Student: The target is a thioredoxin-dependent peroxiredoxin: MSLSIGQTAPDFTSKDQDGNPVTLSDYRGKKVVLYFYPKDSTPGCTAQACNLRDNHEALTEAGYVILGISPDSEKRHQNFINKNELPFTLISDEDKSVHELYGTWQLKKFMGREYMGTVRTTFIIDENGVIENIIEKVKTKEHTAQIL

The starting design is a 73-residue minibinder: ENYIKFSKEEYFAILEALVEFLESGNASKKELKKLRRLFKKMEKQIEKEQKNKDDEEMDDMIEFISYLLKKVQ

Modelled complex:
């Protein structure tokens, strides 16, 4: 299922790295960067998170809240946040229910073998909960420049 | 500094051989345990090489290794 610019972002409630509920619709009044990434601590995922971290003040001043989401456990997210001093929330989507809502859990190939995985995608959601941009070709080390 | 550092191509070659062994169905219980440990070591080694950033194939390799770890559990 694919989402389009101008569509209301599907609402969800999941858990952050500390087990606290995170509901997307609670962020009305703020712009949201909802970014899907494959796995904590990989080179590209680390570069992406660190780029967002290094520009967090600018993103906050522009009115953005950052929500990262991957299939990793809450504990893996805690470790990833602590190791890289990430100043934003990571959502644990172990059952892939949010991935399914956003169409980011797809059949992938590696070495001629098929597996299901996360397609790195960033949704920019406005203050009214409407998708205003979808970034599918993510530049991990320059990701903030694709947002601002 | 006593560890052999593998190139990207060497990681691919090693992983291909291990996957073929796993897919053969010939691995004993003991060998599956060793494979699980080896996959985990590969995952950790690649994660430690963070200075080689923005390599989509290495991210996909780690994601695939994580998938394999769930299969041999």
């Amino acid at each position: 299922m694919s989402l389009s610019i101008g569509q209301t972002a599907p609402d969800f409630t999941s858990k952050d790295q500390d087990g606290n509920p995170v509901t997307l619709s609670d962020y009305r009044g703020k712009k949201v960067v909802l970014y899907f990434y494959p796995k904590d601590s990989t080179p590209g995922c680390t570069a992406q998170a660190c780029n967002l971290r290094d520009n967090h003040e600018a993103l906050t001043e522009a009115g953005y809240v950052i929500l990262g989401i991957s299939p990793d456990s809450e504990k893996r997210h805690q470790n990833f946040i602590n190791k890289n001093e990430l100043p934003f929330t990571l959502i644990s989507d172990e059952d892939k229910s949010v991935h399914e809502l956003y169409g980011t859990w797809q059949l992938k190939k590696f070495m001629g073998r098929e597996y299901m995985g996360t397609v790195r995608t960033t949704f920019i959601i406005d203050e009214n909960g409407v998708i205003e941009n979808i970034i599918e070709k993510v530049k991990t080390k320059e990701h903030t420049a694709q947002i601002l | 500094e006593n560890y052999i550092k593998f190139s990207k191509e060497e990681y691919f070659a090693i992983l291909e051989a291990l996957v073929e062994f796993l897919e053969s169905g010939n691995a004993s219980k003991k060998e599956l345990k060793k494979l699980r440990r080896l996959f985990k070591k590969m995952e950790k080694q690649i994660e430690k090489e963070q200075k080689n950033k923005d390599d989509e194939e290495m991210d996909d390799m780690i994601e695939f290794i994580s998938y394999l770890l769930k299969k041999v559990q």

How does it sit?

Tutor: All structures and binding effects here are computed, not measured. Helix 1 lays F12, L15 and V19 against the target's F110, M111 and R113, while E16 and E23 form salt bridges to that arginine. Helix 2 meets target K39, S41 and P43. Helix 3 sets D59 beside target T42, G44 and C45, and F64 against target F110, R113 and Y115.

Student: What is the expected effect of L38I, D54V and D59M?

Tutor: They are expected to diminish binding greatly, and no reliable pose emerges. Binder D59 hydrogen-bonds to target T42 and the backbone of G44 and C45, and pairs with R120. In the binder's loop, D54 hydrogen-bonds to target T140, while L38 has no steady contact. Losing those polar links may matter, but the mutations aren't separated.

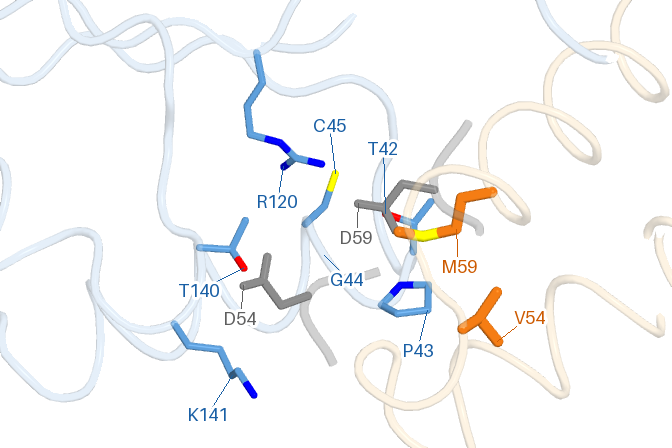
D59M and D54V overlaid on the earlier pose, with old side chains gray, new ones orange, and target residues including G44, R120 and T140 blue. In every panel, a dashed line is a polar contact in that particular model; the discussion ignores those that don't recur across predictions.

Student: In which direction do Y11L, K33R and D59E push binding?

Tutor: Sharply downward, in the prediction. Binder Y11 and K33 have no lasting target contact, and glutamate keeps D59's charge while adding length. Without a dependable pose, the contacts can't explain this result.

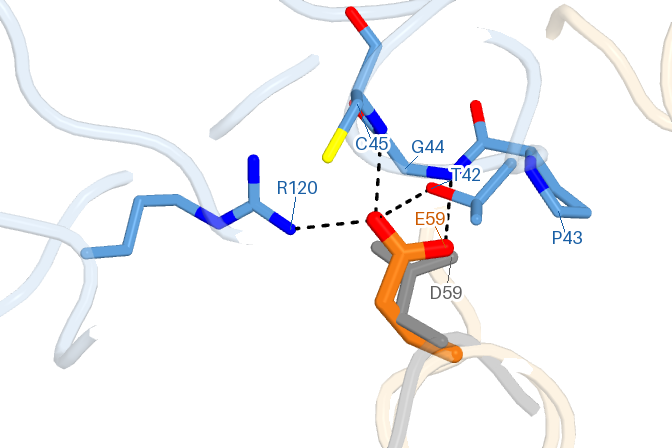
D59E beside target T42, G44, C45 and R120.

Student: Do I46F, D59H and Y67F bring stronger binding?

Tutor: No, predicted binding weakens greatly, and the placement is uncertain. Binder I46 originally rests on target P43, and Y67 on target Y115. Both replacements could still pack, but histidine lacks the negative charge that suits the target's backbone NH groups and R120.

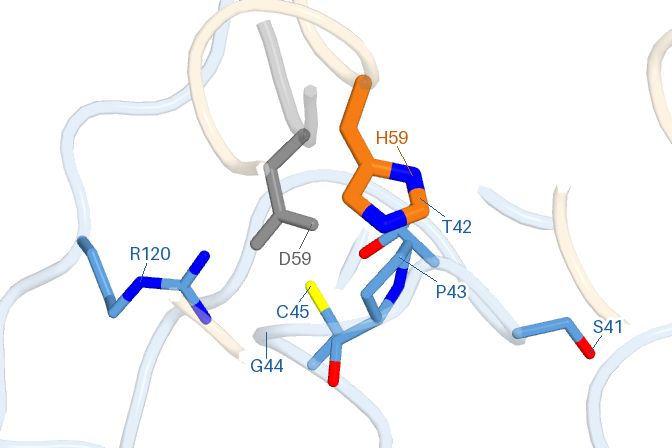
D59H overlaid on the earlier pose near target G44, C45 and R120.

Student: Do F12W, L15W and E43W improve binding, or are they a liability?

Tutor: They're a large predicted liability, with no trustworthy pose. Binder F12 and L15 both touch target M111, where tryptophans may be too bulky. E43W also removes the helix 2 charge that pairs with target K39.

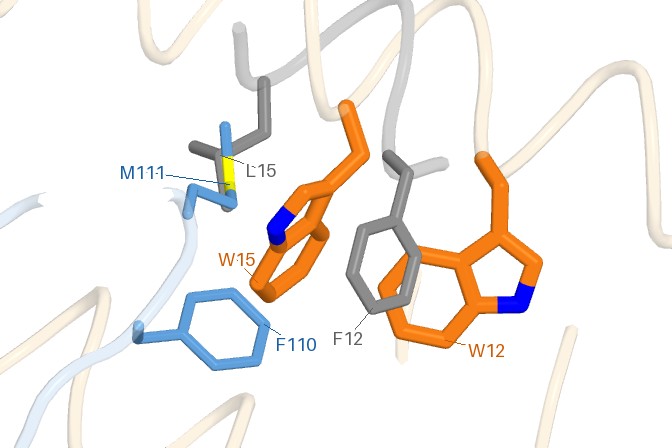
F12W and L15W overlaid on the earlier pose beside target F110 and M111.

Student: How would you sort L15R, E16R and I46V: stronger, weaker or unchanged?

Tutor: A much weaker binder is predicted, and it can't be placed reliably. Arginine puts charge where binder L15 meets the nonpolar target M111, and could turn E16's attraction to target R113 into repulsion. Valine shortens the side chain facing target P43.

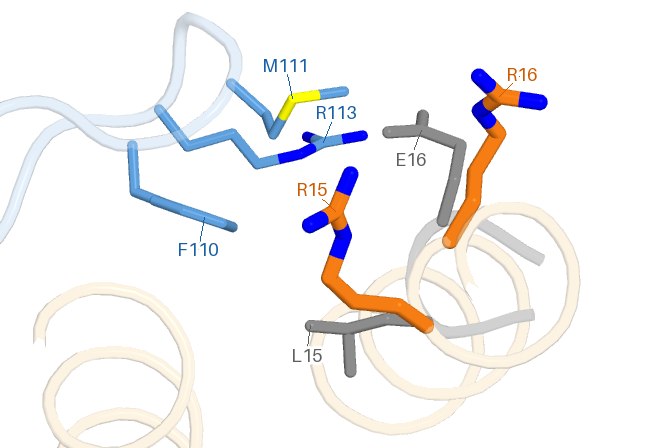
L15R and E16R near target F110, M111 and R113.

Student: Do E16V, D54H and D59K make it bind better?

Tutor: No, it's predicted to bind far worse, with no clear pose. The binder gives up the acids that pair with target R113 and R120, plus the aspartate bonded to target T140. Lysine beside target R120 plausibly adds repulsion.

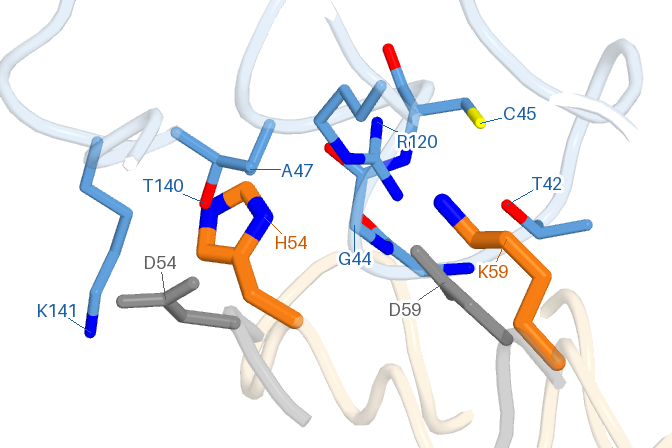
D59K and D54H overlaid on the earlier pose near target G44, R120, T140 and K141.

Student: What should I expect from D60V, Y67M and K70E?

Tutor: Little change in predicted binding, so the start remains the working design. On helix 3, V60 loses a salt bridge to target K108 but touches Y115 as well as F110. Binder residue 67 moves from target Y115 to W105, and K70E removes a positive charge near target K96. Helix 1 loses some contact with target M111, so gains and losses may cancel.

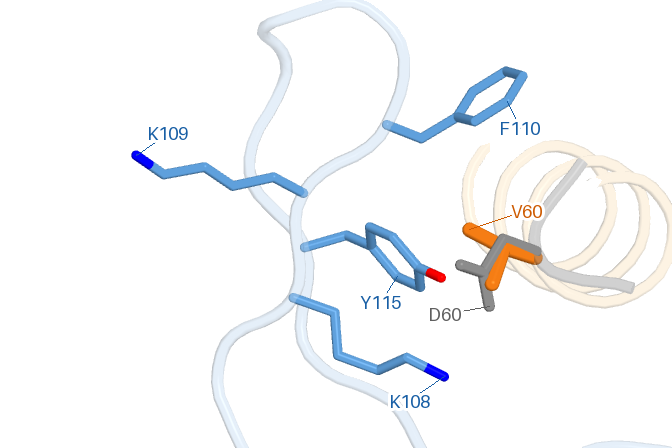
D60V among target K108, F110 and Y115.

Student: Which way do D54L, Y67H and V72L push binding?

Tutor: Upward, by prediction, and this variant becomes the working design. Binder L54 trades the hydrogen bond to target T140 for packing against P43, and still touches K141. Binder H67 stays on target Y115, and L72 has no steady contact. Leucine against proline's nonpolar ring is a plausible source of the gain, though it isn't isolated.

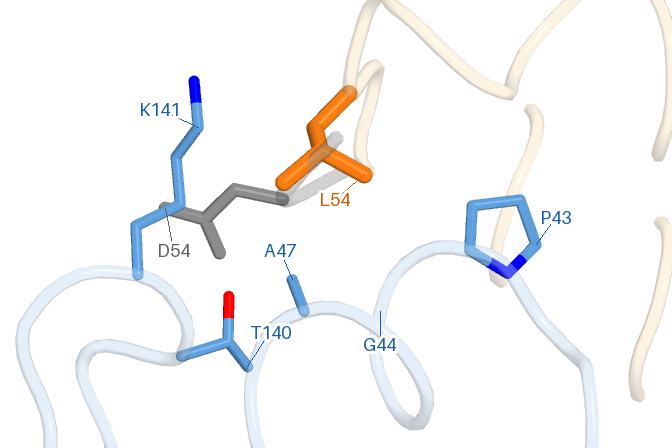
D54L beside target P43, T140 and K141.

Student: Do F12H, E23Q and D59S give stronger binding than this new working design?

Tutor: No, modelled binding falls steeply, leaving no convincing pose. Histidine is more polar than the phenylalanine against target F110 and M111, while glutamine and serine forfeit salt bridges to target R113 and R120. Any of these could contribute.

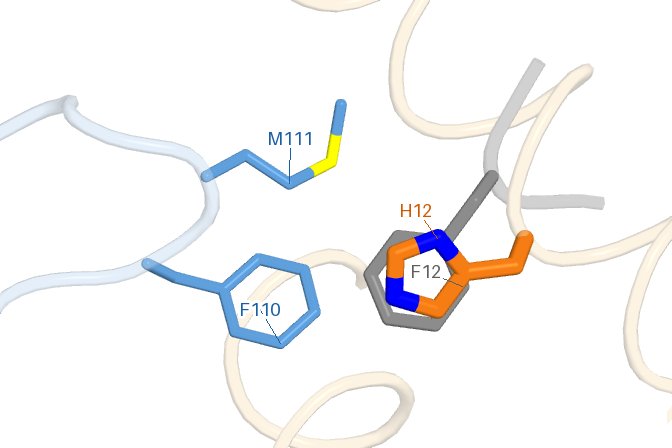
F12H overlaid on the earlier pose beside target F110 and M111.

Student: Are E23H, F64N and H67E an improvement or a liability?

Tutor: A severe predicted liability, with the binder's position unresolved. Small, polar asparagine probably can't replace F64's ring against target F110, R113 and Y115. The variant also removes the acid of E23, paired with target R113, and the ring of H67, resting on target Y115.

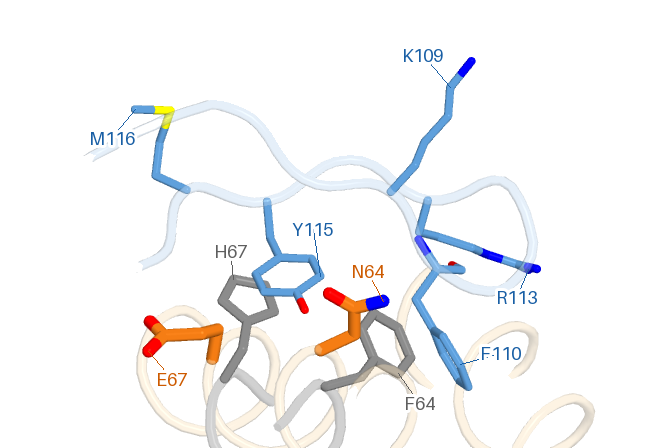
F64N and H67E overlaid on the earlier pose near target F110, R113 and Y115.

Student: Stronger, weaker or unchanged with F12D, E16W and E47Y?

Tutor: Much weaker, as computed. Where binder E47 only grazes target S41, Y47 reaches S41, T46 and K83 and hydrogen-bonds to N84. But binder D12 loses hold of target F110 and M111, and W16 packs there without the old salt bridge to R113. Binder L15 and V19 lose contacts too. Apparently the new packing can't compensate for disturbing helix 1.

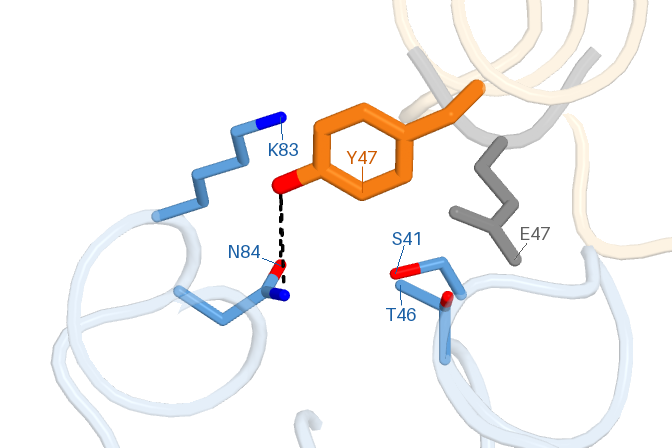
E47Y near target S41, T46, K83 and N84, with the old binder overlaid on the new pose.

Student: Does it bind better with E20K, E31D and E47I?

Tutor: Yes, predicted binding goes up, and all three join the working design. Binder I47 lightly brushes target P43 as well as S41. Binder residue 20 still just grazes target R113, residue 31 has no steady contact, and L54 slips off target P43. These contacts don't explain the gain.

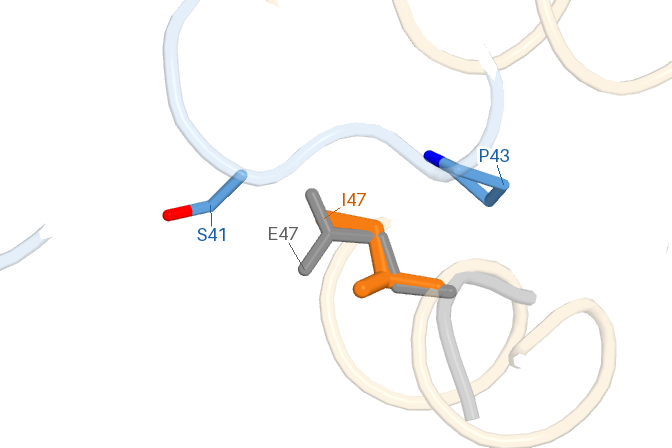
E47I beside target S41 and P43.

Student: What effect is expected from F12L, D59M and D60E?

Tutor: They're expected to diminish binding. Binder L12 loses the packing on target F110 and M111. Binder M59 touches target G44 and T140 but lacks the backbone hydrogen bond, while E60 stays on target F110. The pose shifts and helix 1 sheds further contacts, suggesting that the ring at 12, the acid at 59, or both help seat the binder.

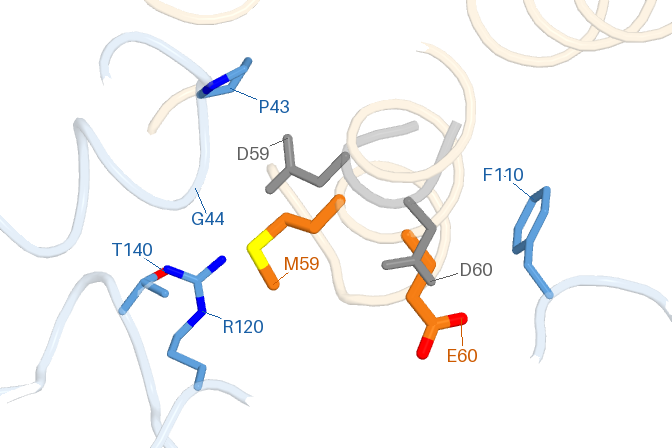
D59M and D60E near target G44, F110 and T140.

Student: Where do I47F, L54Y and I62V send binding?

Tutor: Downward, in the prediction. Binder F47 packs against target T42 and P43, Y54 adds target P43 and G44 to its K141 contact, and V62 keeps isoleucine's partners. The contacts give no clear cause, though two rings may crowd this target loop.

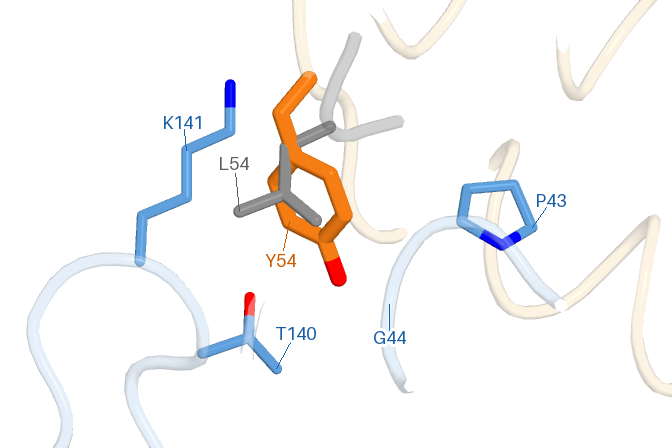
L54Y beside target P43, G44 and K141.

Student: Does stronger binding result from E23Q, I47L and N52Y?

Tutor: No, computed binding weakens greatly. Binder Q23 has a hydrogen bond to target R113 in place of a salt bridge. Binder L47 settles on target S41 and T42, and residue 52 skims target P43 instead of K141. Binder Q50 and I62 both leave that proline. Lost charge pairing and lost packing could each matter.

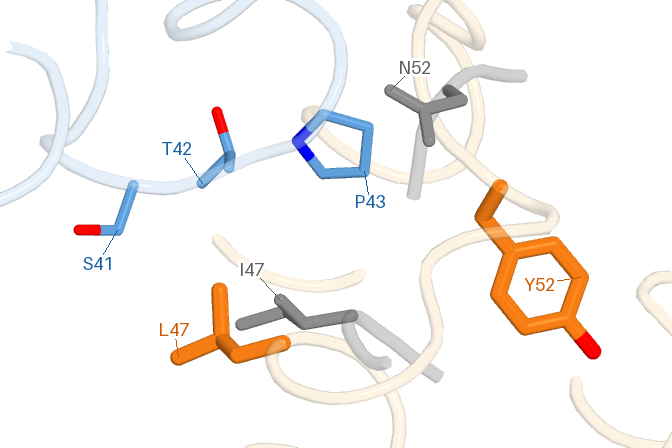
I47L and N52Y near target S41, T42 and P43.

Student: Do E16D, E23D and E63R help or hurt?

Tutor: They hurt predicted binding badly. The shorter binder D16 still touches target M111 but loses its salt bridge to R113, whereas D23 keeps its own. On helix 3, R63 retains target P38 but loses the pairing with K108. A positive charge probably suits this basic neighborhood poorly.

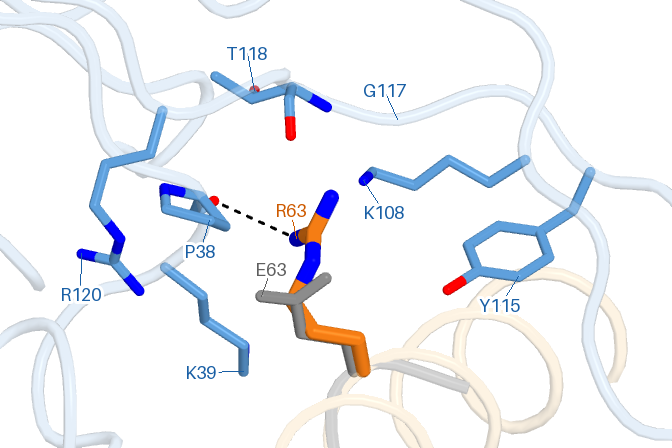
E63R among target P38, K39, K108 and R120.

Student: And V19L, D59E and E63Y: stronger, weaker or unchanged?

Tutor: Stronger, by prediction, and they are carried forward. Binder L19 reaches target M111 as well as R113. Binder Y63 gives up the salt bridge to target K108, but packs against K39 and T42 as well as P38 and hydrogen-bonds to R120. Binder E59 preserves the contacts with target P43 and the G44 backbone, so D59E, earlier part of a much poorer variant, is tolerated here. The added packing may explain the gain, but no single mutation can take the credit.

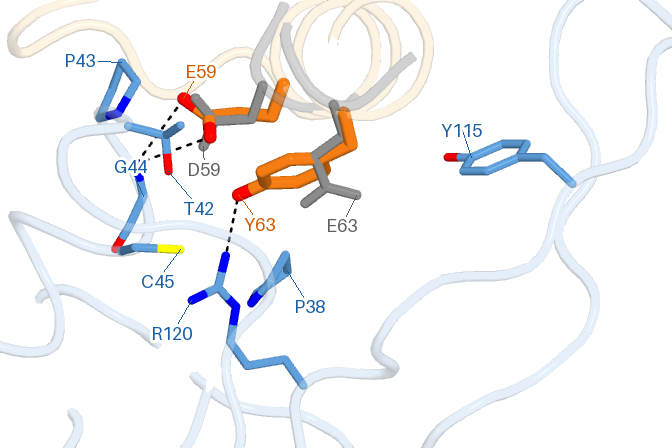
E63Y and D59E near target P38, T42, P43, G44 and R120.

Student: Which design is best overall?

Tutor: That last variant, predicted to bind far better than the start: ENYIKFSKEEYFAILEALLKFLESGNASKKDLKKLRRLFKKMEKQIIKEQKNKLDEEMEDMIYFISHLLKKLQ

It carries V19L, E20K, E31D, E47I, D54L, D59E, E63Y, Y67H and V72L, and its interface is modelled with confidence.

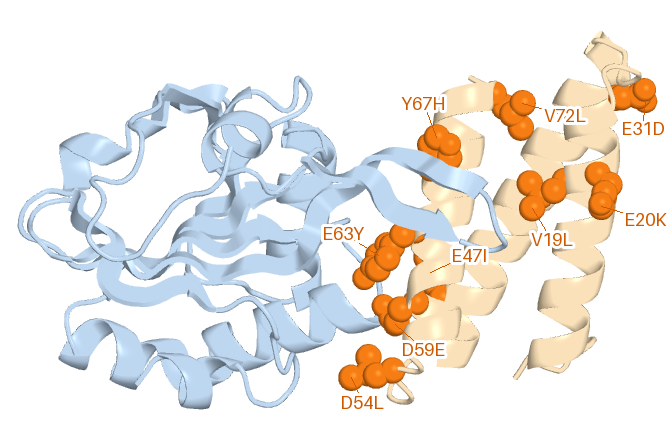
The whole final complex, with the target pale blue, the binder pale orange, and side chains that differ from the start as orange spheres.

Student: What does this target want from a binder?

Tutor: The mutations come in groups, so each preference is an inference. Over the target's F110, M111, R113 and Y115, the predictions favor hydrophobic binder residues: phenylalanine at 12 and 64 and leucine at 15 and 19, with glutamates at 16 and 23 to pair with target R113. Around target P43, they favor the binder's aliphatic I47, L54 and I62. They also favor an acid at binder position 59 to accept a hydrogen bond from the target's G44 backbone, and a tyrosine at 63 that both packs and hydrogen-bonds.

The predictions argue against replacing the binder's F12 or F64, removing the acids at 16, 23 or 59, placing positive charge at 15, 16, 59 or 63, or surrounding target P43 with bulky rings.